Minibinder design review: Rpn family recombination-promoting nuclease/putative transposase from the Klebsiella/Raoultella group

Target sequence: DDELRASHSDILYSLQTQAGEGYIYLLIEHQSSADRHMAFRLMRYAIAAMQRHLDKGHTQLPLVIPLLFYHGRVSPWPYPMCWLAGFADPDIARRIYGEDFPLINITSTP

Starting binder: QHIERDFPIDVTPEDLERMARTVFDRLRLVGPDSLELKPISDDRVRVRARMGGRAMIIRFIRDGDRLREEFAQGPDDELSQ

Modelled complex:
Amino acid sequence: DDELRASHSDILYSLQTQAGEGYIYLLIEHQSSADRHMAFRLMRYAIAAMQRHLDKGHTQLPLVIPLLFYHGRVSPWPYPMCWLAGFADPDIARRIYGEDFPLINITSTP
Amino acid sequence: QHIERDFPIDVTPEDLERMARTVFDRLRLVGPDSLELKPISDDRVRVRARMGGRAMIIRFIRDGDRLREEFAQGPDDELSQ
């Protein structure tokens, strides 16, 4: 079926920025159907790139610029490309993930 | 860093320029010292960004019914055009 014939390629390019090393994550999709959660998929890959950057011993999170070039069966693209739009309530999601996570410190001190 | 990729994707010249424009627009966010989009021909578009003494180049190329992508980064005076 059509998804078995689809192809995609992803590449993570490094680049130097004023804030240090950053990356471009480029995804090219050919002959594929549209994924309603493509923006979340791009965000997931960007976070993976951020984690690999920290694993190399860097102390700050890098900028990762995700891009999708789509050449498939769907035009125009029917889904939002903001990953927060994939939540049932995007306004609440912006507050949950864009604001400080709560911390309750219950550490015992001798 | 230097990377070349080749895809079995038949794109138009307009598609090529839109791809390069998208890269250009997103790179602008990181504040390069210079940023240039150059449509060299109907079959070749280049984006060049310079930051300090280093440059980054990405090219999108139509090669028959295939799309080629070239990426290079290094000292600005050592990169080809």
């Amino acid at each position: 079926d059509d998804e078995l014939r689809a192809s995609h390629s992803d590449i993570l390019y490094s680049l130097q920025t004023q804030a240090g090393e950053g990356y471009i994550y480029l995804l090219i999709e050919h002959q594929s159907s549209a994924d309603r959660h493509m923006a979340f998929r791009l965000m997931r890959y960007a976070i993976a790139a951020m984690q690999r950057h920290l694993d190399k011993g860097h102390t700050q999170l890098p900028l990762v610029i995700p891009l999708l070039f789509y050449h498939g069966r769907v035009s125009p693209w029917p889904y939002p490309m903001c990953w927060l739009a994939g939540f049932a309530d995007p306004d609440i999601a912006r507050r949950i993930y864009g604001e400080d996570f709560p911390l309750i410190n219950i550490t015992s001190t001798p | 860093q230097h990377i070349e990729r080749d895809f079995p994707i038949d794109v138009t010249p307009e598609d090529l320029e839109r791809m390069a424009r998208t890269v250009f627009d997103r790179l602008r966010l990181v504040g390069p010292d210079s940023l240039e989009l150059k449509p060299i021909s109907d079959d070749r578009v280049r984006v060049r960004a310079r930051m300090g003494g280093r440059a980054m180049i990405i090219r999108f190329i139509r090669d028959g019914d295939r799309l080629r992508e070239e990426f290079a980064q290094g000292p600005d005076d050592e990169l080809s055009q």

All structures here, and all judgments of whether an edit strengthens, weakens or preserves binding, are computed rather than measured.

1. The binder with M51Q is a stronger predicted hit than the starting design, the initial reference. On the binder's third strand, Met51 touches only target Thr17, whereas Gln51 lies against Gln16, Thr17 and Gln18. An amide plausibly suits this polar stretch better than a thioether. Two hydrophobic contacts also appear, binder Val30 with target Leu63 and binder Met56 with target Leu15. This variant becomes the reference.

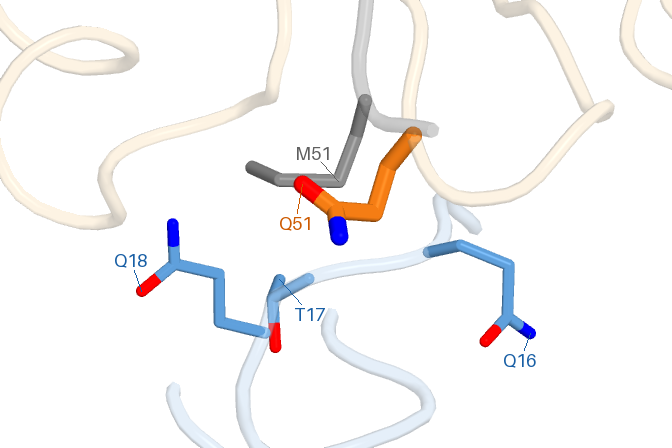
M51Q, with the old side chain in gray, the new one in orange, and target Gln16, Thr17 and Gln18 in blue. Throughout, dashed lines are the polar contacts of just the one model drawn; some don't hold up in repeat predictions, and the text doesn't count them.

2. E69D leaves predicted affinity for the target about as it is. Glu69, on the binder's fifth strand, both hydrogen-bonds to target Tyr13 and rests against it. Aspartate, one methylene shorter, keeps the bond but gives up the packing, which suggests that the packing adds little. The reference retains Glu69.

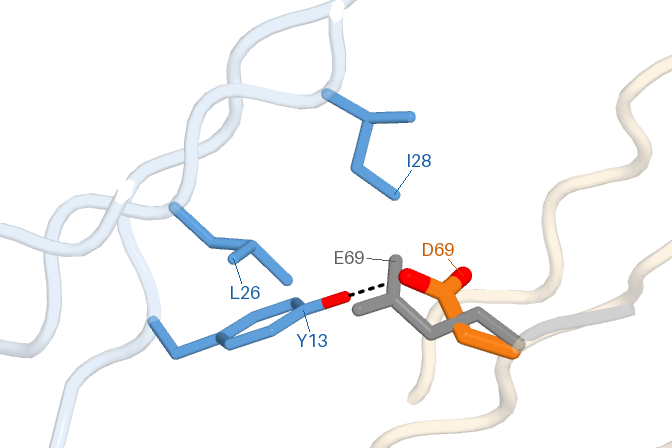
E69D beside target Tyr13, Leu26 and Ile28.

3. For F7L, V23L and F71Y together, binding is expected to fall sharply. The binder adopts a different pose. Its first-strand Phe7 lies against target Ser9 and Ile28 in the reference, but Leu7 meets Tyr13 and Leu15 and forms a backbone hydrogen bond with Ser14. In the binder's first helix, position 23 keeps target Leu67 and loses Phe69, while on its fifth strand position 71 leaves target Tyr13 and finds no lasting partner. With the whole interface rearranged, no single edit can be blamed. None is carried forward from this variant.

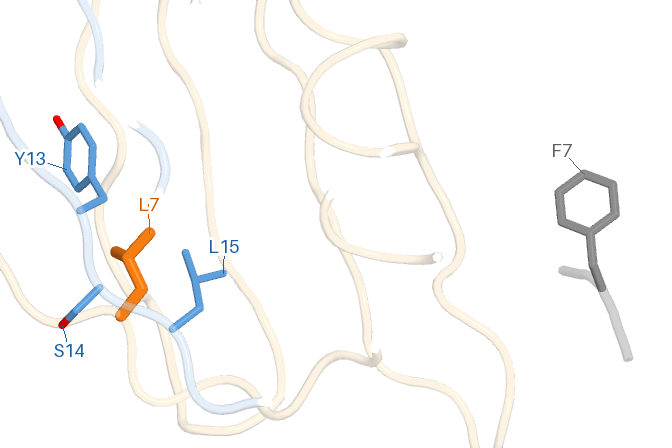
F7L with target Tyr13, Ser14 and Leu15, the old binder superimposed on the new pose.

4. Introduced into the binder, I9T compromises predicted affinity. Ile9, in the loop after the binder's first strand, contacts target His30 and His71; the smaller, more polar threonine reaches only His71. The pose shifts, and although some contacts form elsewhere, binder Ile3, Phe7 and Leu27 part from target Ile11, Ile28 and Ile24, respectively. Isoleucine's bulk across both histidines probably helps seat the binder, and it stays.

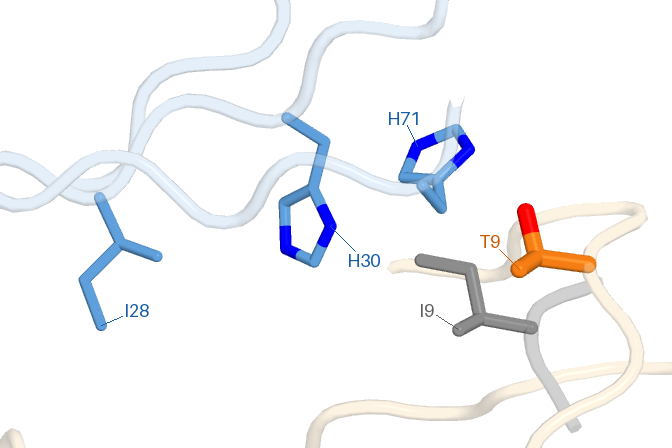
I9T near target Ile28, His30 and His71.

5. With D10N in place, the binder is predicted to underperform the reference by a wide margin. Binder Asp10, in the same loop, only grazes target His71, and the variant cannot be placed reliably on the target. So slight a contact does not explain the loss, though the negative charge may matter to the loop's shape or to longer-range attraction. The edit is dropped.

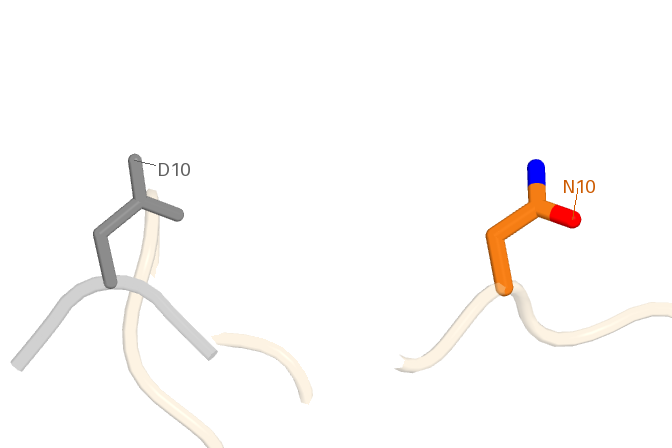
D10N superimposed on the reference pose, with no target residue near enough to draw.

6. The variant combining R54W, F71Y and Q73N is a better predicted binder than the reference. On the binder's fourth strand, Trp54 lies against target Gln16 as the arginine does. On its fifth, Tyr71 keeps the ring contact with target Tyr13 and adds hydrogen bonding to the backbone and side chain of target Ser14. The shorter Asn73 meanwhile loses the bond that binder Gln73 makes to that serine. The tyrosine hydroxyl may be the better partner for Ser14, but no edit is isolated, so the gain belongs to the set. All three enter the reference.

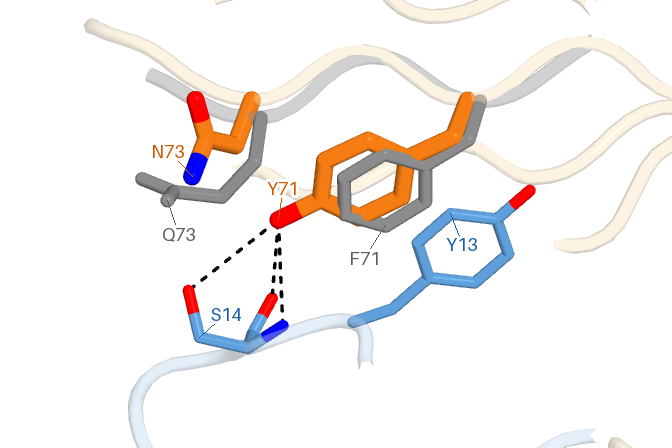
F71Y and Q73N beside target Tyr13 and Ser14.

7. The binder with D77G is predicted to be a hit comparable to the reference. Position 77 sits in a loop near the binder's C-terminus, and neither residue makes lasting contact with the target, which probably accounts for the tolerance. Binder Val23 loses its contact with target Phe69 at no evident cost. The reference is unchanged.

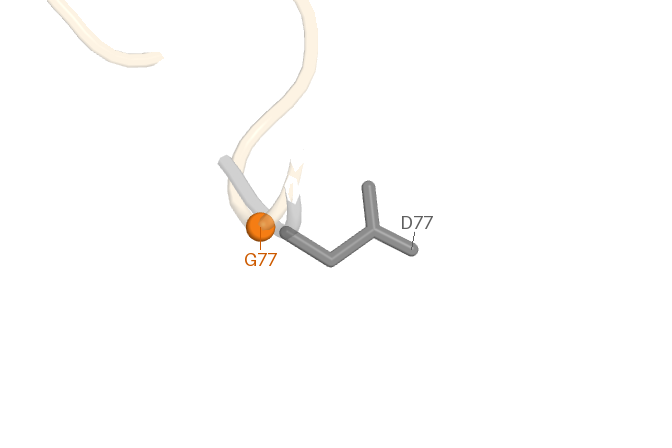
D77G, with no target residue near enough to draw.

8. Together, M19T, D33G and Y71W greatly weaken predicted affinity, and no dependable bound arrangement emerges. In the reference, binder Met19 in the first helix meets target Phe69, binder Asp33 on the second strand brushes target Gln18, and binder Tyr71 engages target Tyr13 and Ser14. Threonine has less hydrophobic reach, glycine can loosen a strand, and tryptophan is bulkier than tyrosine and lacks its hydroxyl. Any of these could contribute, and all are set aside.

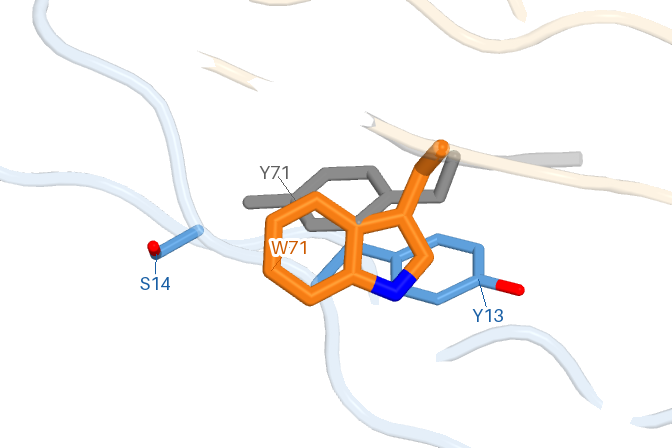
Y71W superimposed on the reference pose, with target Tyr13 and Ser14.

9. For H2R, the expectation is a steep fall in binding. His2, on the binder's first strand, has no persistent target contact, yet the arginine variant has no trustworthy placement. The contacts offer no explanation, a reminder that a position without a target partner is not always free to change. His2 stays.

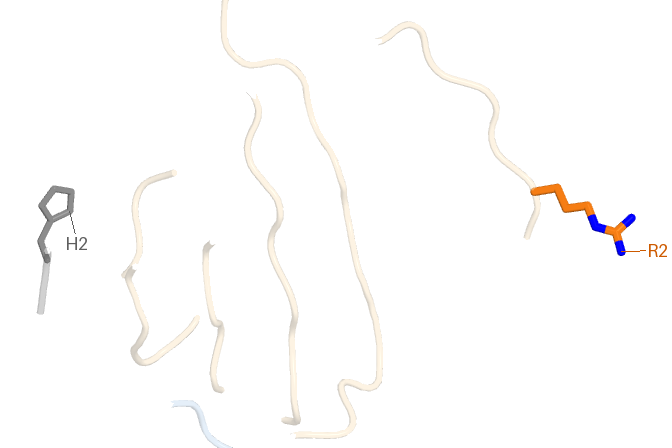
H2R superimposed on the reference pose, with no target residue close enough to show.

10. Introducing L27I conserves predicted affinity. Leu27, in the binder's first helix, sits against target Leu15 and Ile24, and isoleucine touches the same pair. This hydrophobic patch appears to accept either branched side chain of that size. The reference keeps Leu27.

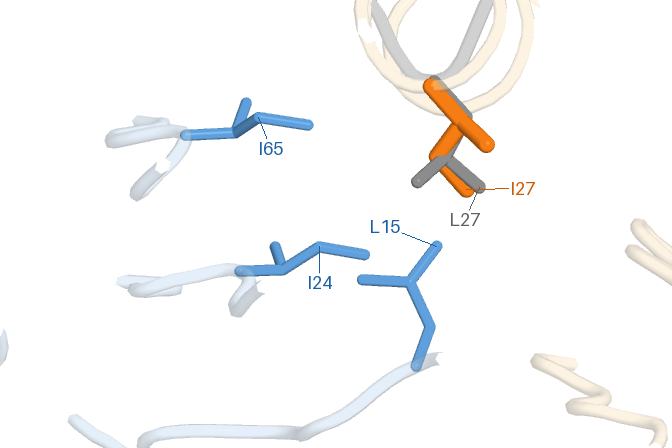
L27I among target Leu15, Ile24 and Ile65.

11. With I3L in place, the binder roughly matches the reference in predicted binding. Ile3, on the binder's first strand, contacts target Ile11 and Tyr13, while leucine retains only Ile11. An aliphatic contact with Ile11 seems to be enough here. The edit is not adopted.

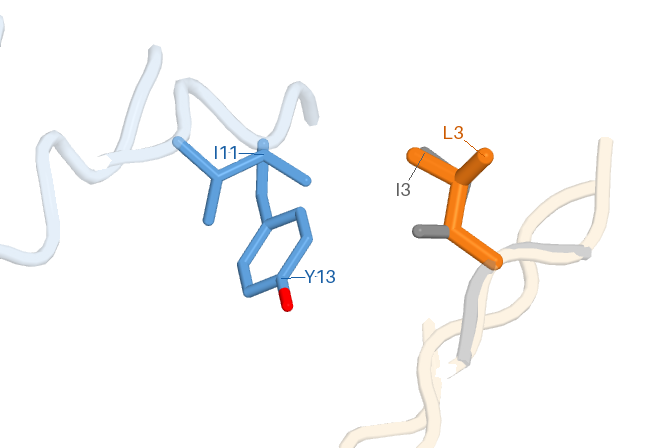
I3L beside target Ile11 and Tyr13.

12. The variant with I3Q, R5Q and F7H is a far worse predicted binder than the reference, and its position on the target is uncertain. The edits replace the target-facing side of the binder's first strand. There, Ile3 covers target Ile11 and Tyr13, Arg5 hydrogen-bonds to target Ser9 and lies along Ile11, and Phe7 meets target Ser9 and Ile28. Glutamine and histidine probably cover this largely hydrophobic surface poorly, and the arginine's charge and reach are lost too. Their separate effects are unknown, and none is kept.

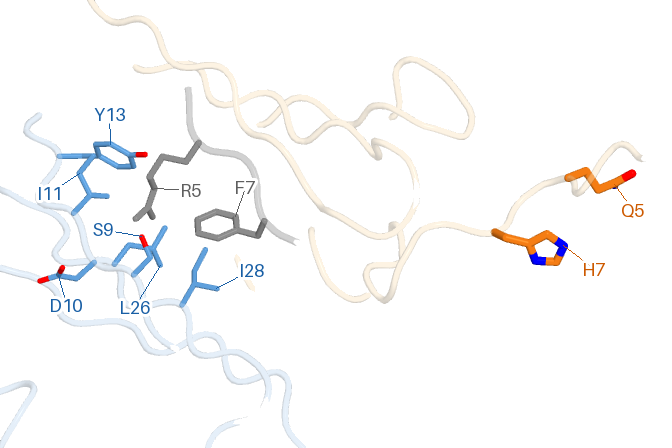
R5Q and F7H superimposed on the reference pose, with target Ser9, Asp10, Ile11, Tyr13, Leu26 and Ile28.

13. The binder with P8A is a much weaker predicted hit than the reference. Pro8, just after the binder's first strand, rests on target His30; the alanine variant yields no reliable complex. Proline supplies both a contact surface and a constrained backbone, so its loss may also unsettle the neighbouring binder residues Phe7 and Ile9. Pro8 is retained.

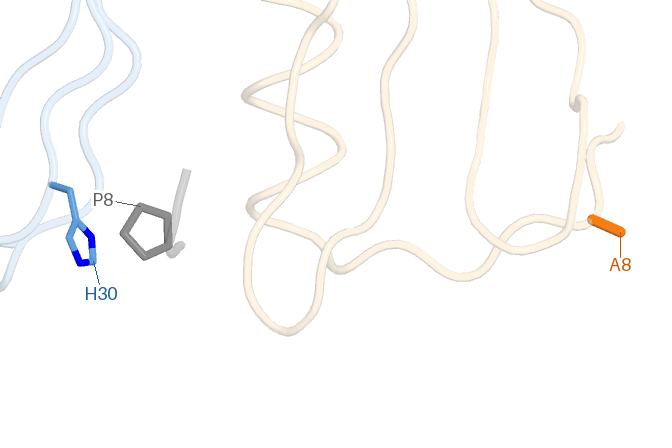
P8A superimposed on the reference pose, with target His30.

14. L27M weakens predicted affinity for the target. Methionine at this first-helix position still reaches target Leu15 and Ile24, and elsewhere binder Ile3 loses target Tyr13. That loss is an unconvincing cause, since I3L sheds the same contact without penalty. Because leucine and isoleucine perform alike at position 27, the patch may prefer a compact, branched side chain to a flexible, linear one. Leu27 remains.

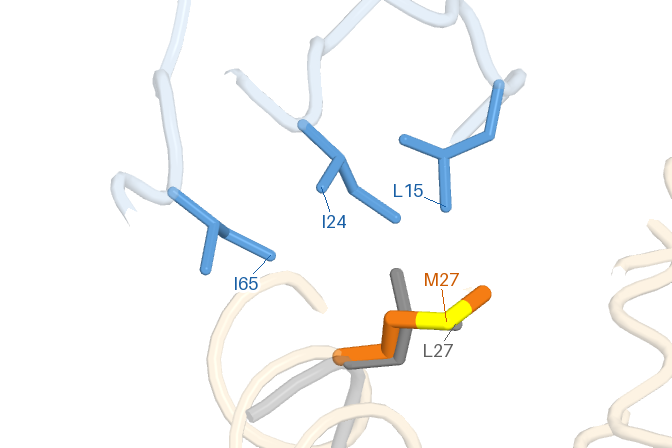
L27M among target Leu15, Ile24 and Ile65.

15. For V30A, G31A and E69D together, binding is expected to drop heavily, and no credible pose is found. In the reference, Val30 at the end of the binder's first helix nestles against target Thr17, Leu63 and Ile65. Binder Gly31, in the following loop, skims target Gln18, and binder Glu69 bonds to target Tyr13. E69D alone is neutral in variant 2, so suspicion falls on lost bulk at position 30 or lost backbone freedom at 31, though neither is isolated. The reference stands.

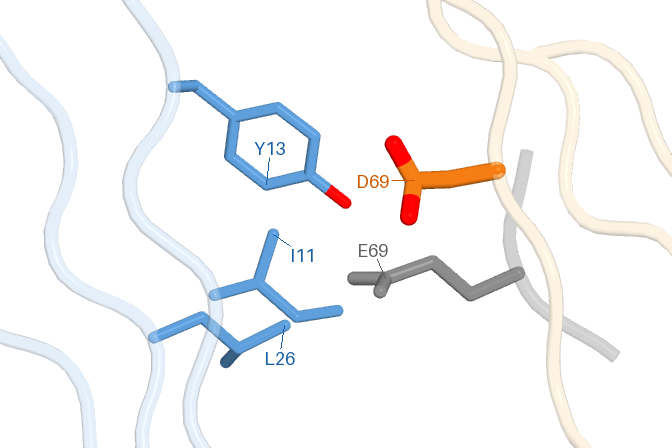
E69D near target Ile11, Tyr13 and Leu26.

16. Introduced alone, G31H severely compromises predicted affinity. Binder Gly31 makes only glancing contact with target Gln18, and the histidine variant cannot be positioned with confidence. The turn out of the helix may need backbone angles that favor glycine, or there may be no room for a ring so near the target. Gly31 stays.

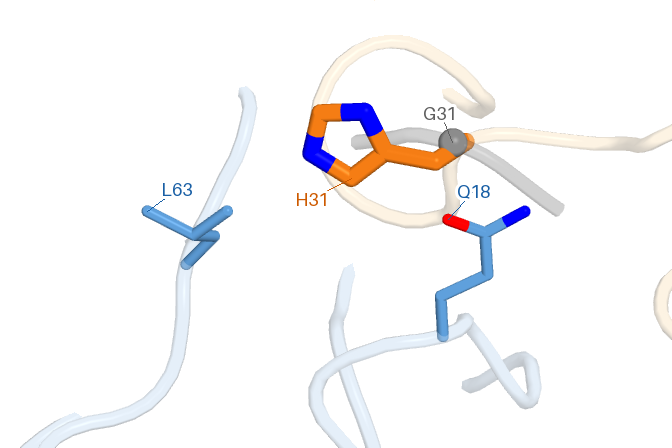
G31H superimposed on the reference pose, with target Gln18 and Leu63.

17. With V23L in place, the binder is predicted to outperform the reference. In the binder's first helix, Val23 touches target Leu67 and Phe69, whereas Leu23 spans Ile24 and Leu67. Binder Leu27 gains target Ile65, while binder Thr22 loses target Phe69. The longer side chain appears to fit the helix more closely to the target's aliphatic patch, and the edit is kept. V23L and F71Y have now each appeared in an improved design, making F7L the likeliest, though unproven, source of the loss in variant 3.

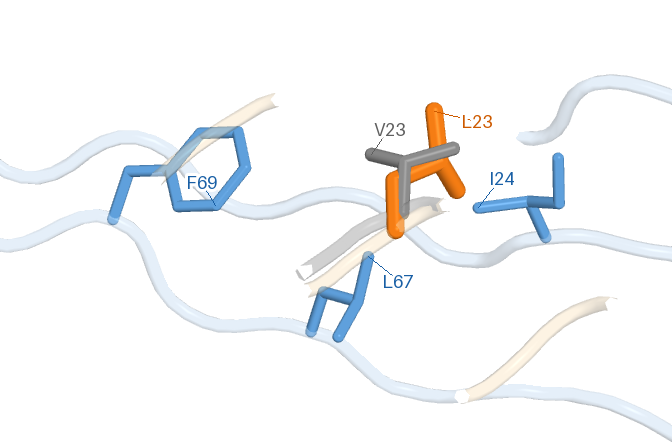
V23L among target Ile24, Leu67 and Phe69.

The best design overall is variant 17, which carries V23L, M51Q, R54W, F71Y and Q73N. Its predicted binding is far better than the starting design's, and its interface is modelled with confidence.

Final binder: QHIERDFPIDVTPEDLERMARTLFDRLRLVGPDSLELKPISDDRVRVRARQGGWAMIIRFIRDGDRLREEYANGPDDELSQ

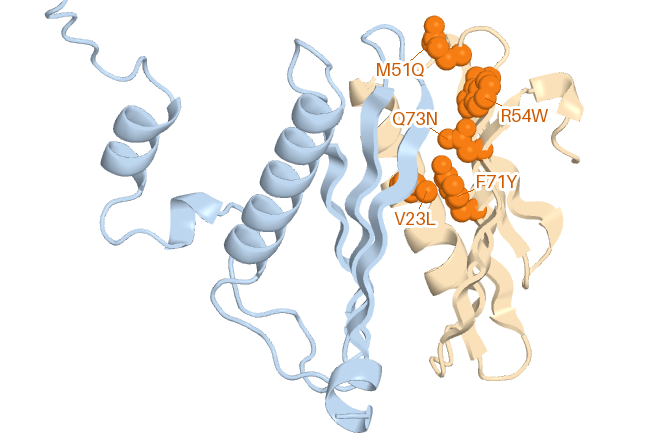
The final complex, with the target in pale blue, the binder in pale orange and the side chains that differ from the start as orange spheres.

The predictions favor a binder that covers the hydrophobic residues of the target's strands with well-fitted nonpolar side chains. In the binder's first helix, that means leucine at 23 against target Ile24 and Leu67, and a branched residue, leucine or isoleucine, at 27 against target Leu15 and Ile24. Binder Met19 and Val30 extend the cover to target Phe69 and to Leu63 and Ile65, respectively, though neither is tested alone. Along the binder's first strand and loop, the favored pattern is an aliphatic residue at 3, followed by Arg5, Phe7, Pro8 and Ile9, which together cover target Ser9, Ile11, Ile28, His30 and His71.

At the target's polar residues, the predictions favor hydrogen-bonding partners. Binder Gln51 lies along target Gln16 to Gln18 and, in the final design, bonds to the backbone of Gln18, a residue that binder Gly31 and Asp33 also hydrogen-bond to. Either acidic side chain at binder position 69 serves target Tyr13. Binder Tyr71, favored in company with Trp54 and Asn73, combines packing against target Tyr13 with a bond to the Ser14 backbone.

On the binder, the predictions argue against a more polar first strand, threonine at 9, methionine at 27, and the replacements tried for Pro8 and Gly31. They also call for caution at His2 and Asp10, where single edits bring large predicted losses despite little or no contact with the target.